The target is an HD domain-containing protein from Sphingomonadales, and the binder is an antibody Fv made of a VH and a VL chain.

Target sequence: MTLTDPPGAALLDEAILLAIDAHRGQADKAGAPYILHPLRLMLAQPDMERRIAAVLHDVVEDGGVEIAALRERFGDAIADAVSALSRREDEDYDAFISRCAADPIARDVKRADLADNLDLSRLPEPTERDHRRADKYRRALSLLDTARG

Starting design: VH: EVQLQESGPSLVKPSQTLSLTCSVTGDSVSSRLRSWIRKFPGNKLEYMGYIDANGNIYYHPSLKSRISITRDTSKNQYYLQLNSVTTEDTATYYCASRNGLVWGAGTTVTVSS VL: DIVLTQSPATLSVTPGDSVSLSCRASQSIGISLHWYQQKSHESPRLLIKYTPFRMSGIPSRFSGSGSGTDFTLSINSVETEDFGMYFCQQSAQQPWTFGGGTKLEIK

This is the structural model for those sequences.
């Protein structure tokens, strides 16, 4: 279905609904509803295409949605980005980050994802494990900035 | 891989309490919404209720006076209690998660004297 | 409560036929309609969520369409493994409810 005015508004509504379903009842490490994370990522993006990809970035992993279904509904650009954002079984993390970097939409979404994950202020009592995860994410941001696909 | 397995009695007498356990492997019971669904003779399905990651609970309105859904994080299990059962509660009971992606094998409970 | 009415109750077909299973809601549910398959002695299997979104691992011969009150599950070229019960479910309004099912059986 193609939206006419404003462009993409009905598709964004559908993407948000799918994300809500995929993350229904899920909590983040701080105990907040998990859906707030993809919503924050969505709001950080500058255009509709990136917003849709951002809100959908975990629906394959968490919701079990087939990439081909996303492609049929949202088009190739969004489906390719979500596919790049979906870590493969046994994929090395650095290889995964490099794959995200190779897709311009996935790169921008992953940058926002890592930046959101680095915001330790939402954790009431950050642990040593939380700080080690933050170090991993800082390294991933560096890889995103330097990786070429 | 996330797996769910129901356990509990196969026969319960009318007016007693039906108690079922769902054992979760592959993730933490508190990481996802966990639900109970039952299938009556004649293939009618009913969504009974859930407990979400934060412990918020929903019960089907027709059951709310006699249903309890709880969990135990240390055992990685969640539970169904259904009080004051009648023969109309005879059904196959399923635990389910990930909003319908993952189901247990189901356990058939007969309510009969 | 939102009532989902599935028709037909039973659909007898030969492998290779293409079929459509209907689910009608008593009030508008947007696209919040999901499809499950259940074979004898098995747990329900989620096929499609939110009308057109097929789950990973579900064959492409399954597709969903519709909006509002009228929804269809289509099976293009039925295979022998497809025989069993099919249920629709809505999540637009609590209580979340299921349809009565359609039995797909060999002719």
């Amino acid at each position: 279905m193609t939206l006419t005015d404003p462009p993409g508004a009905a598709l964004l509504d559908e993407a948000i609904l799918l994300a809500i379903d995929a993350h229904r009842g899920q909590a983040d490490k701080a105990g907040a509803p998990y859906i707030l994370h993809p919503l924050r990522l969505m709001l950080a993006q500058p255009d509709m295409e990136r917003r849709i990809a951002a809100v959908l970035h975990d629906v394959v992993e968490d919701g079990g949605v087939e990439i081909a279904a996303l492609r049929e509904r949202f088009g190739d650009a969004i489906a390719d980005a979500v596919s790049a954002l979906s870590r493969r079984e046994d994929e090395d993390y650095d290889a995964f980050i490099s794959r995200c970097a190779a897709d311009p939409i996935a790169r921008d979404v992953k940058r926002a994802d890592l930046a959101d994950n680095l915001d330790l202020s939402r954790l009431p009592e950050p642990t040593e494990r939380d700080h080690r995860r933050a170090d991993k994410y800082r390294r991933a941001l560096s890889l995103l900035d330097t990786a070429r696909g | 891989e996330v797996q769910l397995q129901e356990s509990g009695p196969s026969l319960v007498k009318p007016s007693q309490t039906l108690s079922l356990t769902c054992s979760v492997t592959g993730d933490s019971v508190s990481s996802r919404l966990r639900s109970w669904i039952r299938k009556f003779p004649g293939n009618k399905l009913e969504y009974m209720g859930y407990i979400d990651a934060n412990g918020n609970i929903y019960y089907h309105p027709s059951l709310k006076s006699r249903i309890s859904i709880t969990r135990d994080t240390s055992k990685n299990q969640y539970y169904l209690q259904l009080n004051s059962v009648t023969t109309e509660d005879t059904a196959t009971y399923y635990c389910a998660s990930r909003n319908g992606l993952v189901w247990g094998a189901g356990t058939t409970v007969t309510v009969s004297s | 409560d939102i009532v989902l009415t599935q028709s037909p109750a039973t659909l007898s077909v030969t492998p290779g036929d293409s079929v459509s299973l209907s689910c009608r809601a008593s009030q508008s549910i947007g696209i919040s309609l999901h499809w499950y398959q259940q074979k004898s002695h098995e747990s329900p299997r989620l096929l499609i969520k939110y009308t057109p979104f097929r789950m990973s691992g579900i064959p492409s011969r399954f597709s969903g369409s519709g909006s509002g009150t009228d929804f269809t599950l289509s099976i293009n070229s039925v295979e022998t493994e497809d025989f069993g019960m099919y249920f629709c479910q809505q999540s637009a309004q609590q209580p979340w409810t299921f349809g009565g099912g359609t039995k797909l059986e060999i002719k």

Everything said here about structure and binding comes from computational prediction; none of it has been tested in an assay.

Problem: What happens when a small polar residue at the edge of the interface becomes a long, charged one? The first step makes the swap VH p.Ser31Lys in CDR-H1 of the starting design, which serves as the first parent (residues are numbered sequentially along each chain). Ser31 sits at the margin of the contact, only grazing Gln26 and Ala27 of the target.

Solution: The swap is predicted to be beneficial, and it is carried forward. Lys31 still makes only light contact, now reaching Gly25 as well as Gln26 and Ala27. Next to it, VH Arg32 no longer lies against the target's Asp62, though their salt bridge remains. These contacts don't account for the gain, so its cause stays open.

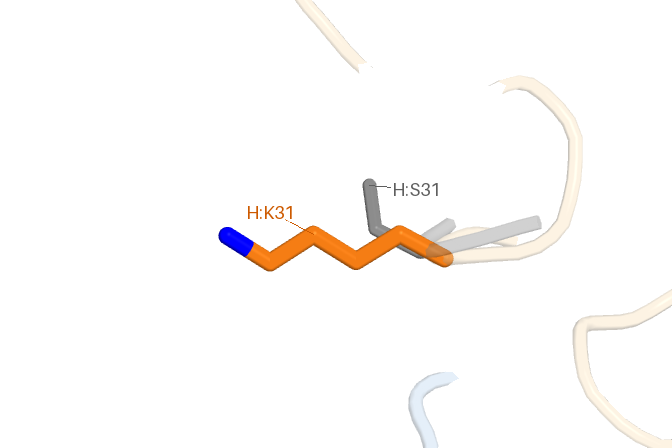
VH p.Ser31Lys in close-up, with the old side chain in gray and the new one in orange; target residues would be blue, but none is close enough to be drawn. These views use one predicted model apiece and draw its polar contacts as dashes; the discussion ignores those that don't recur across predictions.

Problem: How much does the interface depend on the aromatic ring at VL position 53? This step tries VL p.Phe53Ser in CDR-L2. In the parent, Phe53 nestles against Leu18, Arg73 and Phe74 of the target.

Solution: Predicted affinity decreases sharply, and the parent stays as it was. The model no longer places Ser53 reliably against the target, so there are no new contacts to read. A likely reason is that serine is too small and too polar to replace a ring in a largely greasy spot.

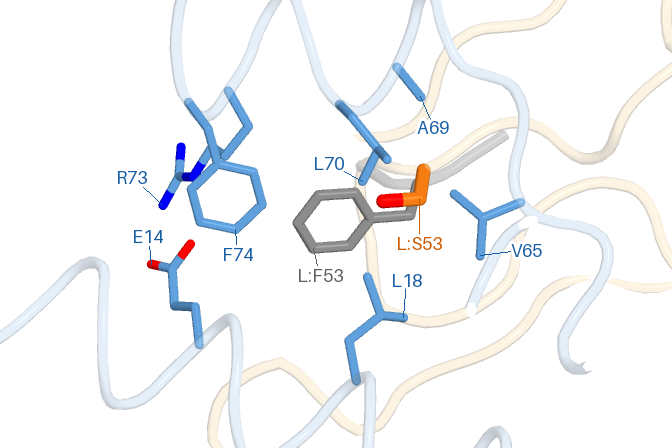
VL p.Phe53Ser, laid onto the earlier design's pose, near target residues Leu18, Arg73 and Phe74.

Problem: Can a smaller greasy residue stand in at 53 while its neighbor changes too? The swap is VL p.Phe53Val/p.Arg54Tyr. Phe53 covers Leu18, Arg73 and Phe74 of the target, while Arg54 pairs with Glu66 twice, through a backbone-to-backbone hydrogen bond and a salt bridge.

Solution: The pair is predicted to be strongly deleterious, so neither change is kept. Neither new residue has a dependable position at the interface. Valine fills less space than phenylalanine, and tyrosine lacks the positive charge that pairs with Glu66. Either loss could contribute, and this step can't separate them.

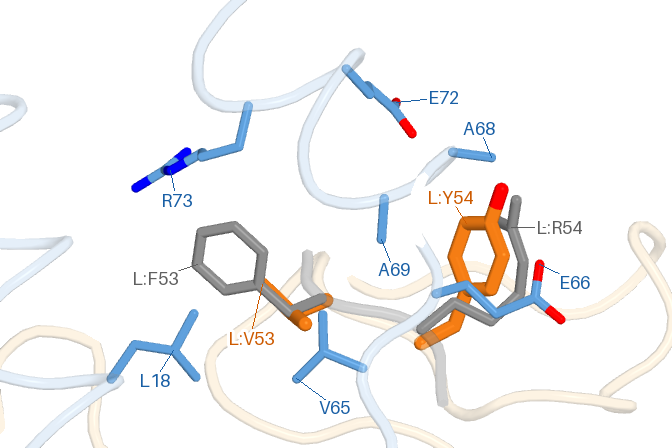
VL p.Phe53Val/p.Arg54Tyr, with target residues Leu18, Glu66 and Arg73 among those drawn.

Problem: Does CDR-H1 tolerate a change of character at two adjacent positions? This step makes VH p.Arg32Tyr/p.Leu33Asp. Arg32 forms a salt bridge with the target's Asp62, and Leu33 rests on Arg24 and Gly25.

Solution: A large drop in predicted affinity follows, and the parent is unchanged. The model finds no trustworthy placement for either residue. The swap removes a positive charge facing Asp62 and puts a charged residue where a greasy one sat, which plausibly hurts, although the two effects remain tangled together.

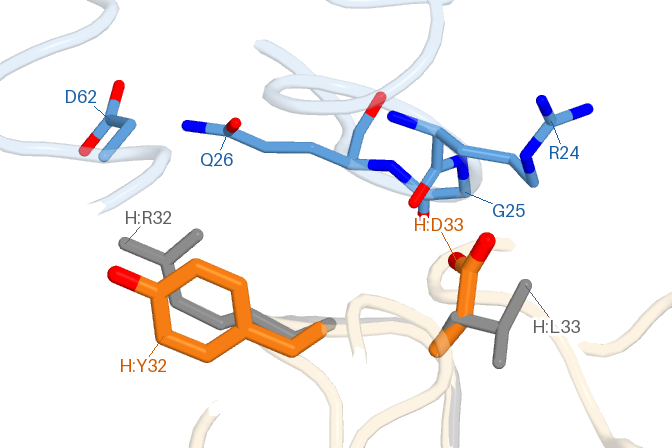
VH p.Arg32Tyr/p.Leu33Asp, laid onto the earlier design's pose, near target residues Arg24, Gly25 and Asp62.

Problem: Is an aromatic ring of any kind enough at VL position 53? The swap here is VL p.Phe53His, which keeps a ring but makes it smaller and more polar. The parent's Phe53 still leans on Leu18, Arg73 and Phe74 of the target.

Solution: It seems not: the swap is predicted to be highly deleterious, and Phe53 stays. His53 has no position the model can commit to. Since serine alone also fails here in the predictions, polarity is a reasonable suspect, with aromaticity by itself not enough to make up for it.

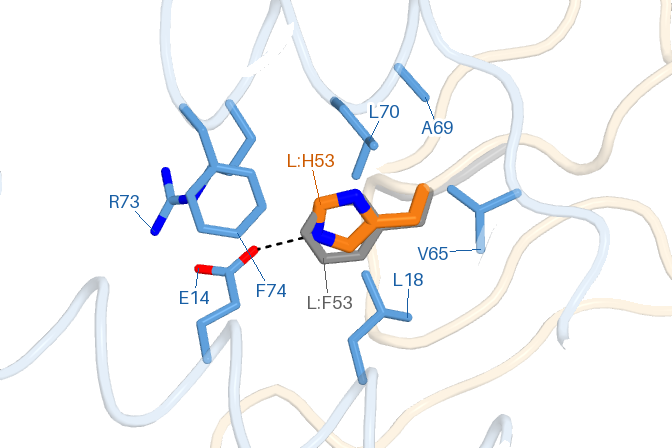
VL p.Phe53His near target residues Leu18, Leu70, Arg73 and Phe74.

Problem: What if greasy residues are exchanged for other greasy residues on both chains? This step combines VH p.Leu33Phe with VL p.Phe53Ile. Leu33 touches Arg24 and Gly25 of the target, and Phe53 touches Leu18, Arg73 and Phe74.

Solution: Predicted affinity falls steeply, and both swaps are dropped. Once more, neither new side chain settles into a credible pose. Both replacements are hydrophobic, so greasiness alone doesn't appear to satisfy these sites; size and shape may matter too. Which of the two swaps does more harm can't be told.

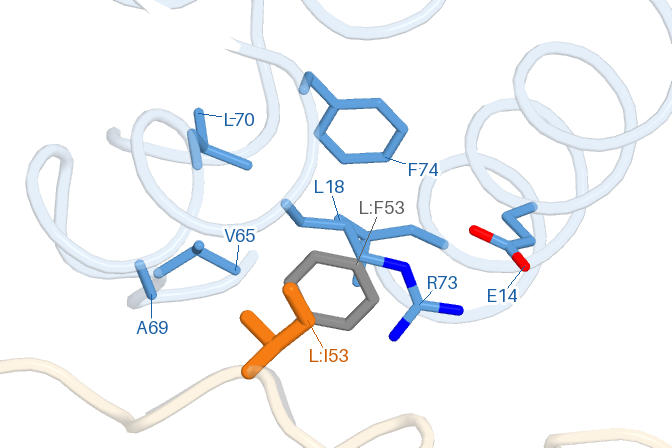
The VL p.Phe53Ile half of the swap, with target residues Leu18, Arg73 and Phe74 among those drawn.

Problem: Could leucine serve at VL position 53 if position 50 changes as well? The step is VL p.Tyr50Gln/p.Phe53Leu, both in CDR-L2. Tyr50 lies against Leu17 and Asp21 of the target, and Phe53 against Leu18, Arg73 and Phe74.

Solution: The pair is predicted to be deleterious, though less severely than the earlier changes at 53, and the parent holds. This time the contacts can be read. Gln50 keeps Leu17 but loses Asp21, while Leu53 keeps Leu18, picks up Ala69 and gives up Arg73 and Phe74. VH Asn99 also loses its packing against Asp21. Leucine's smaller side chain may cover less of the site, but Gln50 could share the blame.

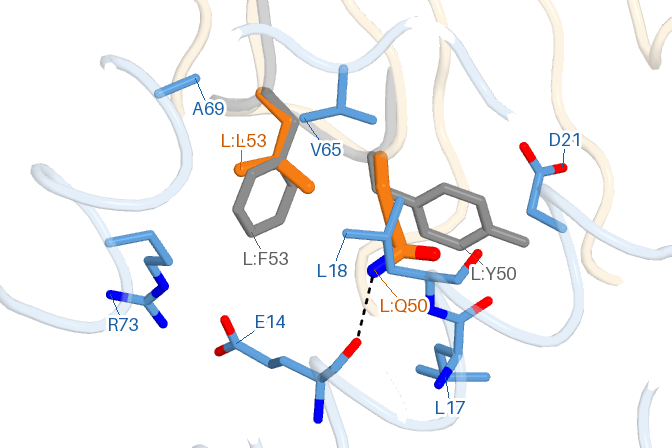
VL p.Tyr50Gln/p.Phe53Leu near target residues Leu17, Leu18, Asp21 and Ala69.

Problem: Is there room for a ring at VL position 55? The swap is VL p.Met55Phe, at the end of CDR-L2 where Met55 sits against Val65 of the target.

Solution: The prediction is strongly unfavorable, and Met55 is retained. Phe55 gets no reliable placement. Both residues are hydrophobic, so the likelier problem is the rigid, bulky ring, which may not fit where a flexible methionine does.

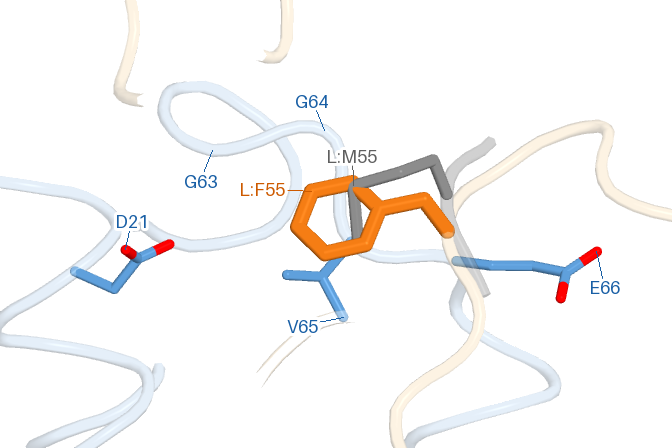
VL p.Met55Phe near target residues Gly63, Gly64 and Val65.

Problem: Does CDR-H3 have space for a larger greasy residue? This step makes VH p.Leu101Phe. Leu101 has only a light touch on Gly63 and Gly64 of the target.

Solution: Despite that modest contact, predicted affinity decreases by a wide margin, and the parent keeps its leucine. The model can't place Phe101 with any assurance. A tight fit beside the two glycines, with little room for a ring, is one plausible explanation.

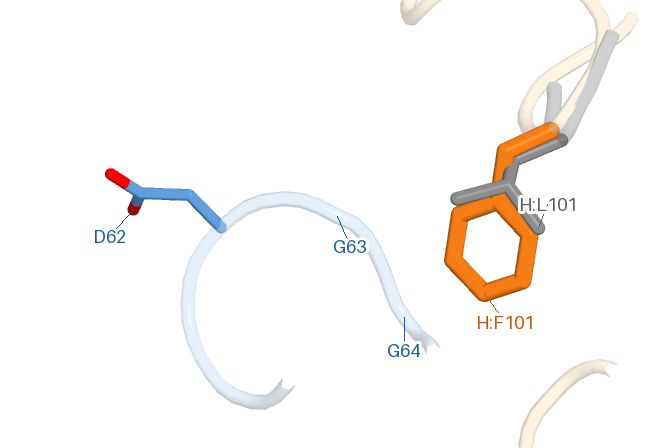
VH p.Leu101Phe near target residues Asp62, Gly63 and Gly64.

Problem: What can a residue that touches nothing contribute? The swap is VL p.Pro52Phe in CDR-L2. Pro52 has no lasting contact with the target in the parent.

Solution: This one is predicted to be beneficial, and Phe52 joins Lys31 of VH in the new parent. The ring now lies against the target's Arg73. A flat aromatic face often sits well beside an arginine side chain, which may be what helps here.

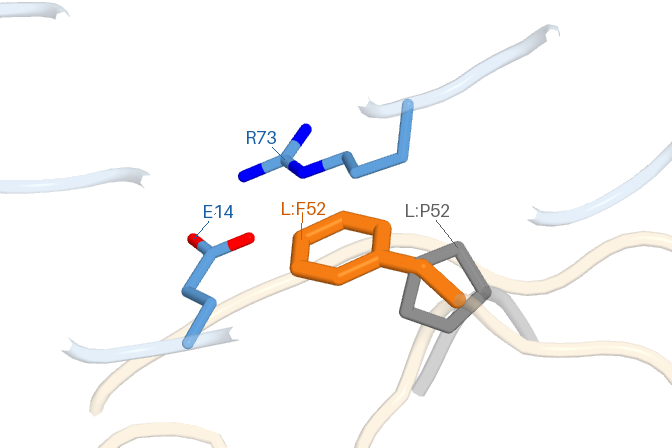
VL p.Pro52Phe near target residues Glu14 and Arg73.

Problem: Does the side chain at VL position 52 matter, or is it enough that proline is gone? This step makes VL p.Phe52Ala, trimming the ring that rests on Arg73.

Solution: Predicted affinity decreases, so Phe52 remains in the parent. Ala52 makes no steady contact with the target. This fits the idea that the ring's contact with Arg73 is useful, since alanine is too small to replace it.

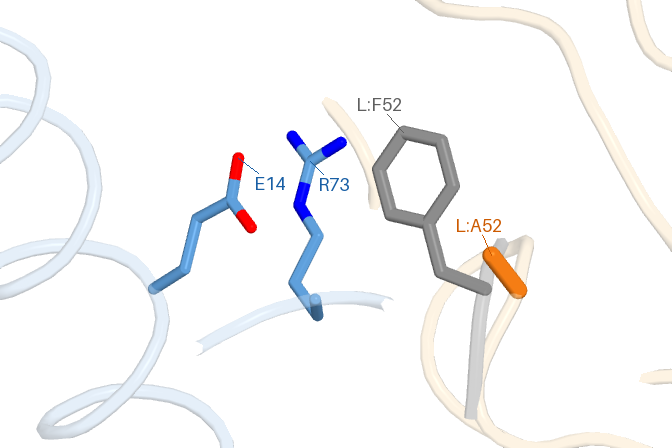
VL p.Phe52Ala near target residues Glu14 and Arg73.

Problem: Can two polar swaps in CDR-L2 work together? The step is VL p.Tyr50Asn/p.Ser56Arg. Tyr50 packs against Leu17 and Asp21 of the target and hydrogen-bonds to Arg24, while Ser56 shares a backbone-to-backbone hydrogen bond with Gly64.

Solution: The pair is predicted to be highly beneficial, and both changes enter the parent. The side chain of Asn50 hydrogen-bonds to Asp21 and to the backbone of Leu17. Arg56 keeps the Gly64 bond, packs there too, and its side chain reaches the backbone of Val60. Elsewhere, VH Lys31, Leu33 and Asn99 gain hydrogen bonds to Ala27, Gly25 and Arg24, while VL Arg54 loses its salt bridge with Glu66. The added polar contacts probably help, but the credit can't be divided between the two swaps.

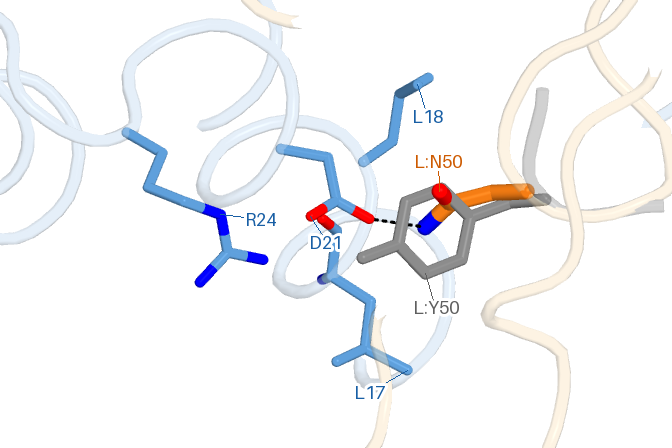
The VL p.Tyr50Asn half of the swap near target residues Leu17, Asp21 and Arg24.

Problem: Would a ring with a hydroxyl group suit VH position 33? The swap is VH p.Leu33Tyr. Leu33 packs on Arg24 and Gly25 of the target and has a backbone-to-backbone hydrogen bond with Gly25.

Solution: It is predicted to be deleterious, and Leu33 stays. Tyr33 keeps all of those contacts, so the loss shows up elsewhere: VH Asn99 drops its hydrogen bond to the backbone of Arg24, and VL Asn50 drops its bond to that of Leu17. The bulkier side chain may slightly disturb how the chains sit on the target.

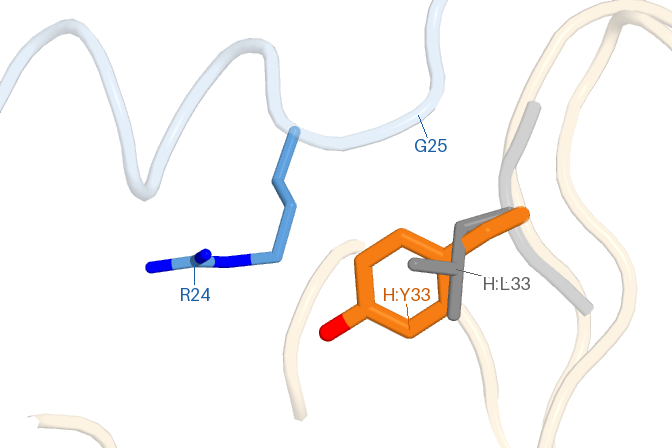
VH p.Leu33Tyr near target residues Arg24 and Gly25.

Problem: What do the side chains at VL 52 and 56 add to the current parent? This step makes VL p.Phe52Ala/p.Arg56Ser. Phe52 covers the target's Arg73, and Arg56 bonds to the backbone of Val60 while bonding to and packing on Gly64.

Solution: Predicted affinity decreases, and the parent stands. Ala52 loses its contact, and Ser56 keeps only the backbone bond with Gly64. Arg54 of VL trades its salt bridge with Glu72 for one with Glu66. Losing two large side chains that touch the target is a likely cause, but Arg56's own share isn't isolated.

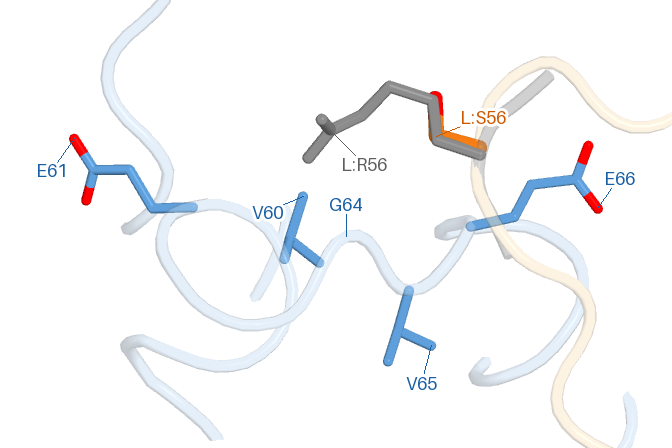
The VL p.Arg56Ser half of the swap near target residues Val60, Gly64 and Glu66.

The best design overall carries VH p.Ser31Lys and VL p.Tyr50Asn/p.Pro52Phe/p.Ser56Arg, and its predicted affinity is far above that of the starting design.

Final design: VH: EVQLQESGPSLVKPSQTLSLTCSVTGDSVSKRLRSWIRKFPGNKLEYMGYIDANGNIYYHPSLKSRISITRDTSKNQYYLQLNSVTTEDTATYYCASRNGLVWGAGTTVTVSS VL: DIVLTQSPATLSVTPGDSVSLSCRASQSIGISLHWYQQKSHESPRLLIKNTFFRMRGIPSRFSGSGSGTDFTLSINSVETEDFGMYFCQQSAQQPWTFGGGTKLEIK

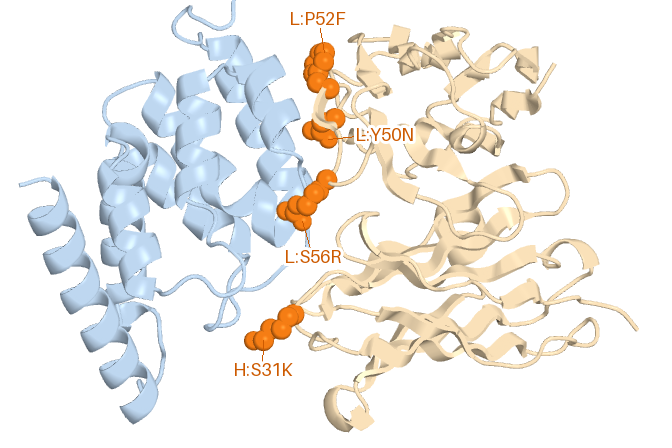
The whole final complex, with the target in pale blue, the binder in pale orange and the side chains that differ from the start as orange spheres.

What does this target want from a binder? The predictions favor a phenylalanine at VL 53, set against Leu18, Leu70, Arg73 and Phe74 of the target. Serine and histidine each do badly there alone, and valine, isoleucine and leucine do badly in combinations. Next to it, VL 52 favors a phenylalanine that can lie on Arg73.

At VL 50 and 56, asparagine and arginine are favored as a pair, reaching Asp21 and the backbones of Leu17, Val60 and Gly64; their separate worth is unknown. Lysine is favored at VH 31, for reasons the contacts leave unclear.

Some places call for restraint. VL 55 favors methionine and VH 101 leucine, with phenylalanine best avoided at both. VH 33 also favors leucine: tyrosine is worse alone, while phenylalanine and aspartate fail only in pairs. Arginine looks sensible at VH 32, facing Asp62, and at VL 54, near Glu66 and Glu72, though each was replaced only alongside a second change.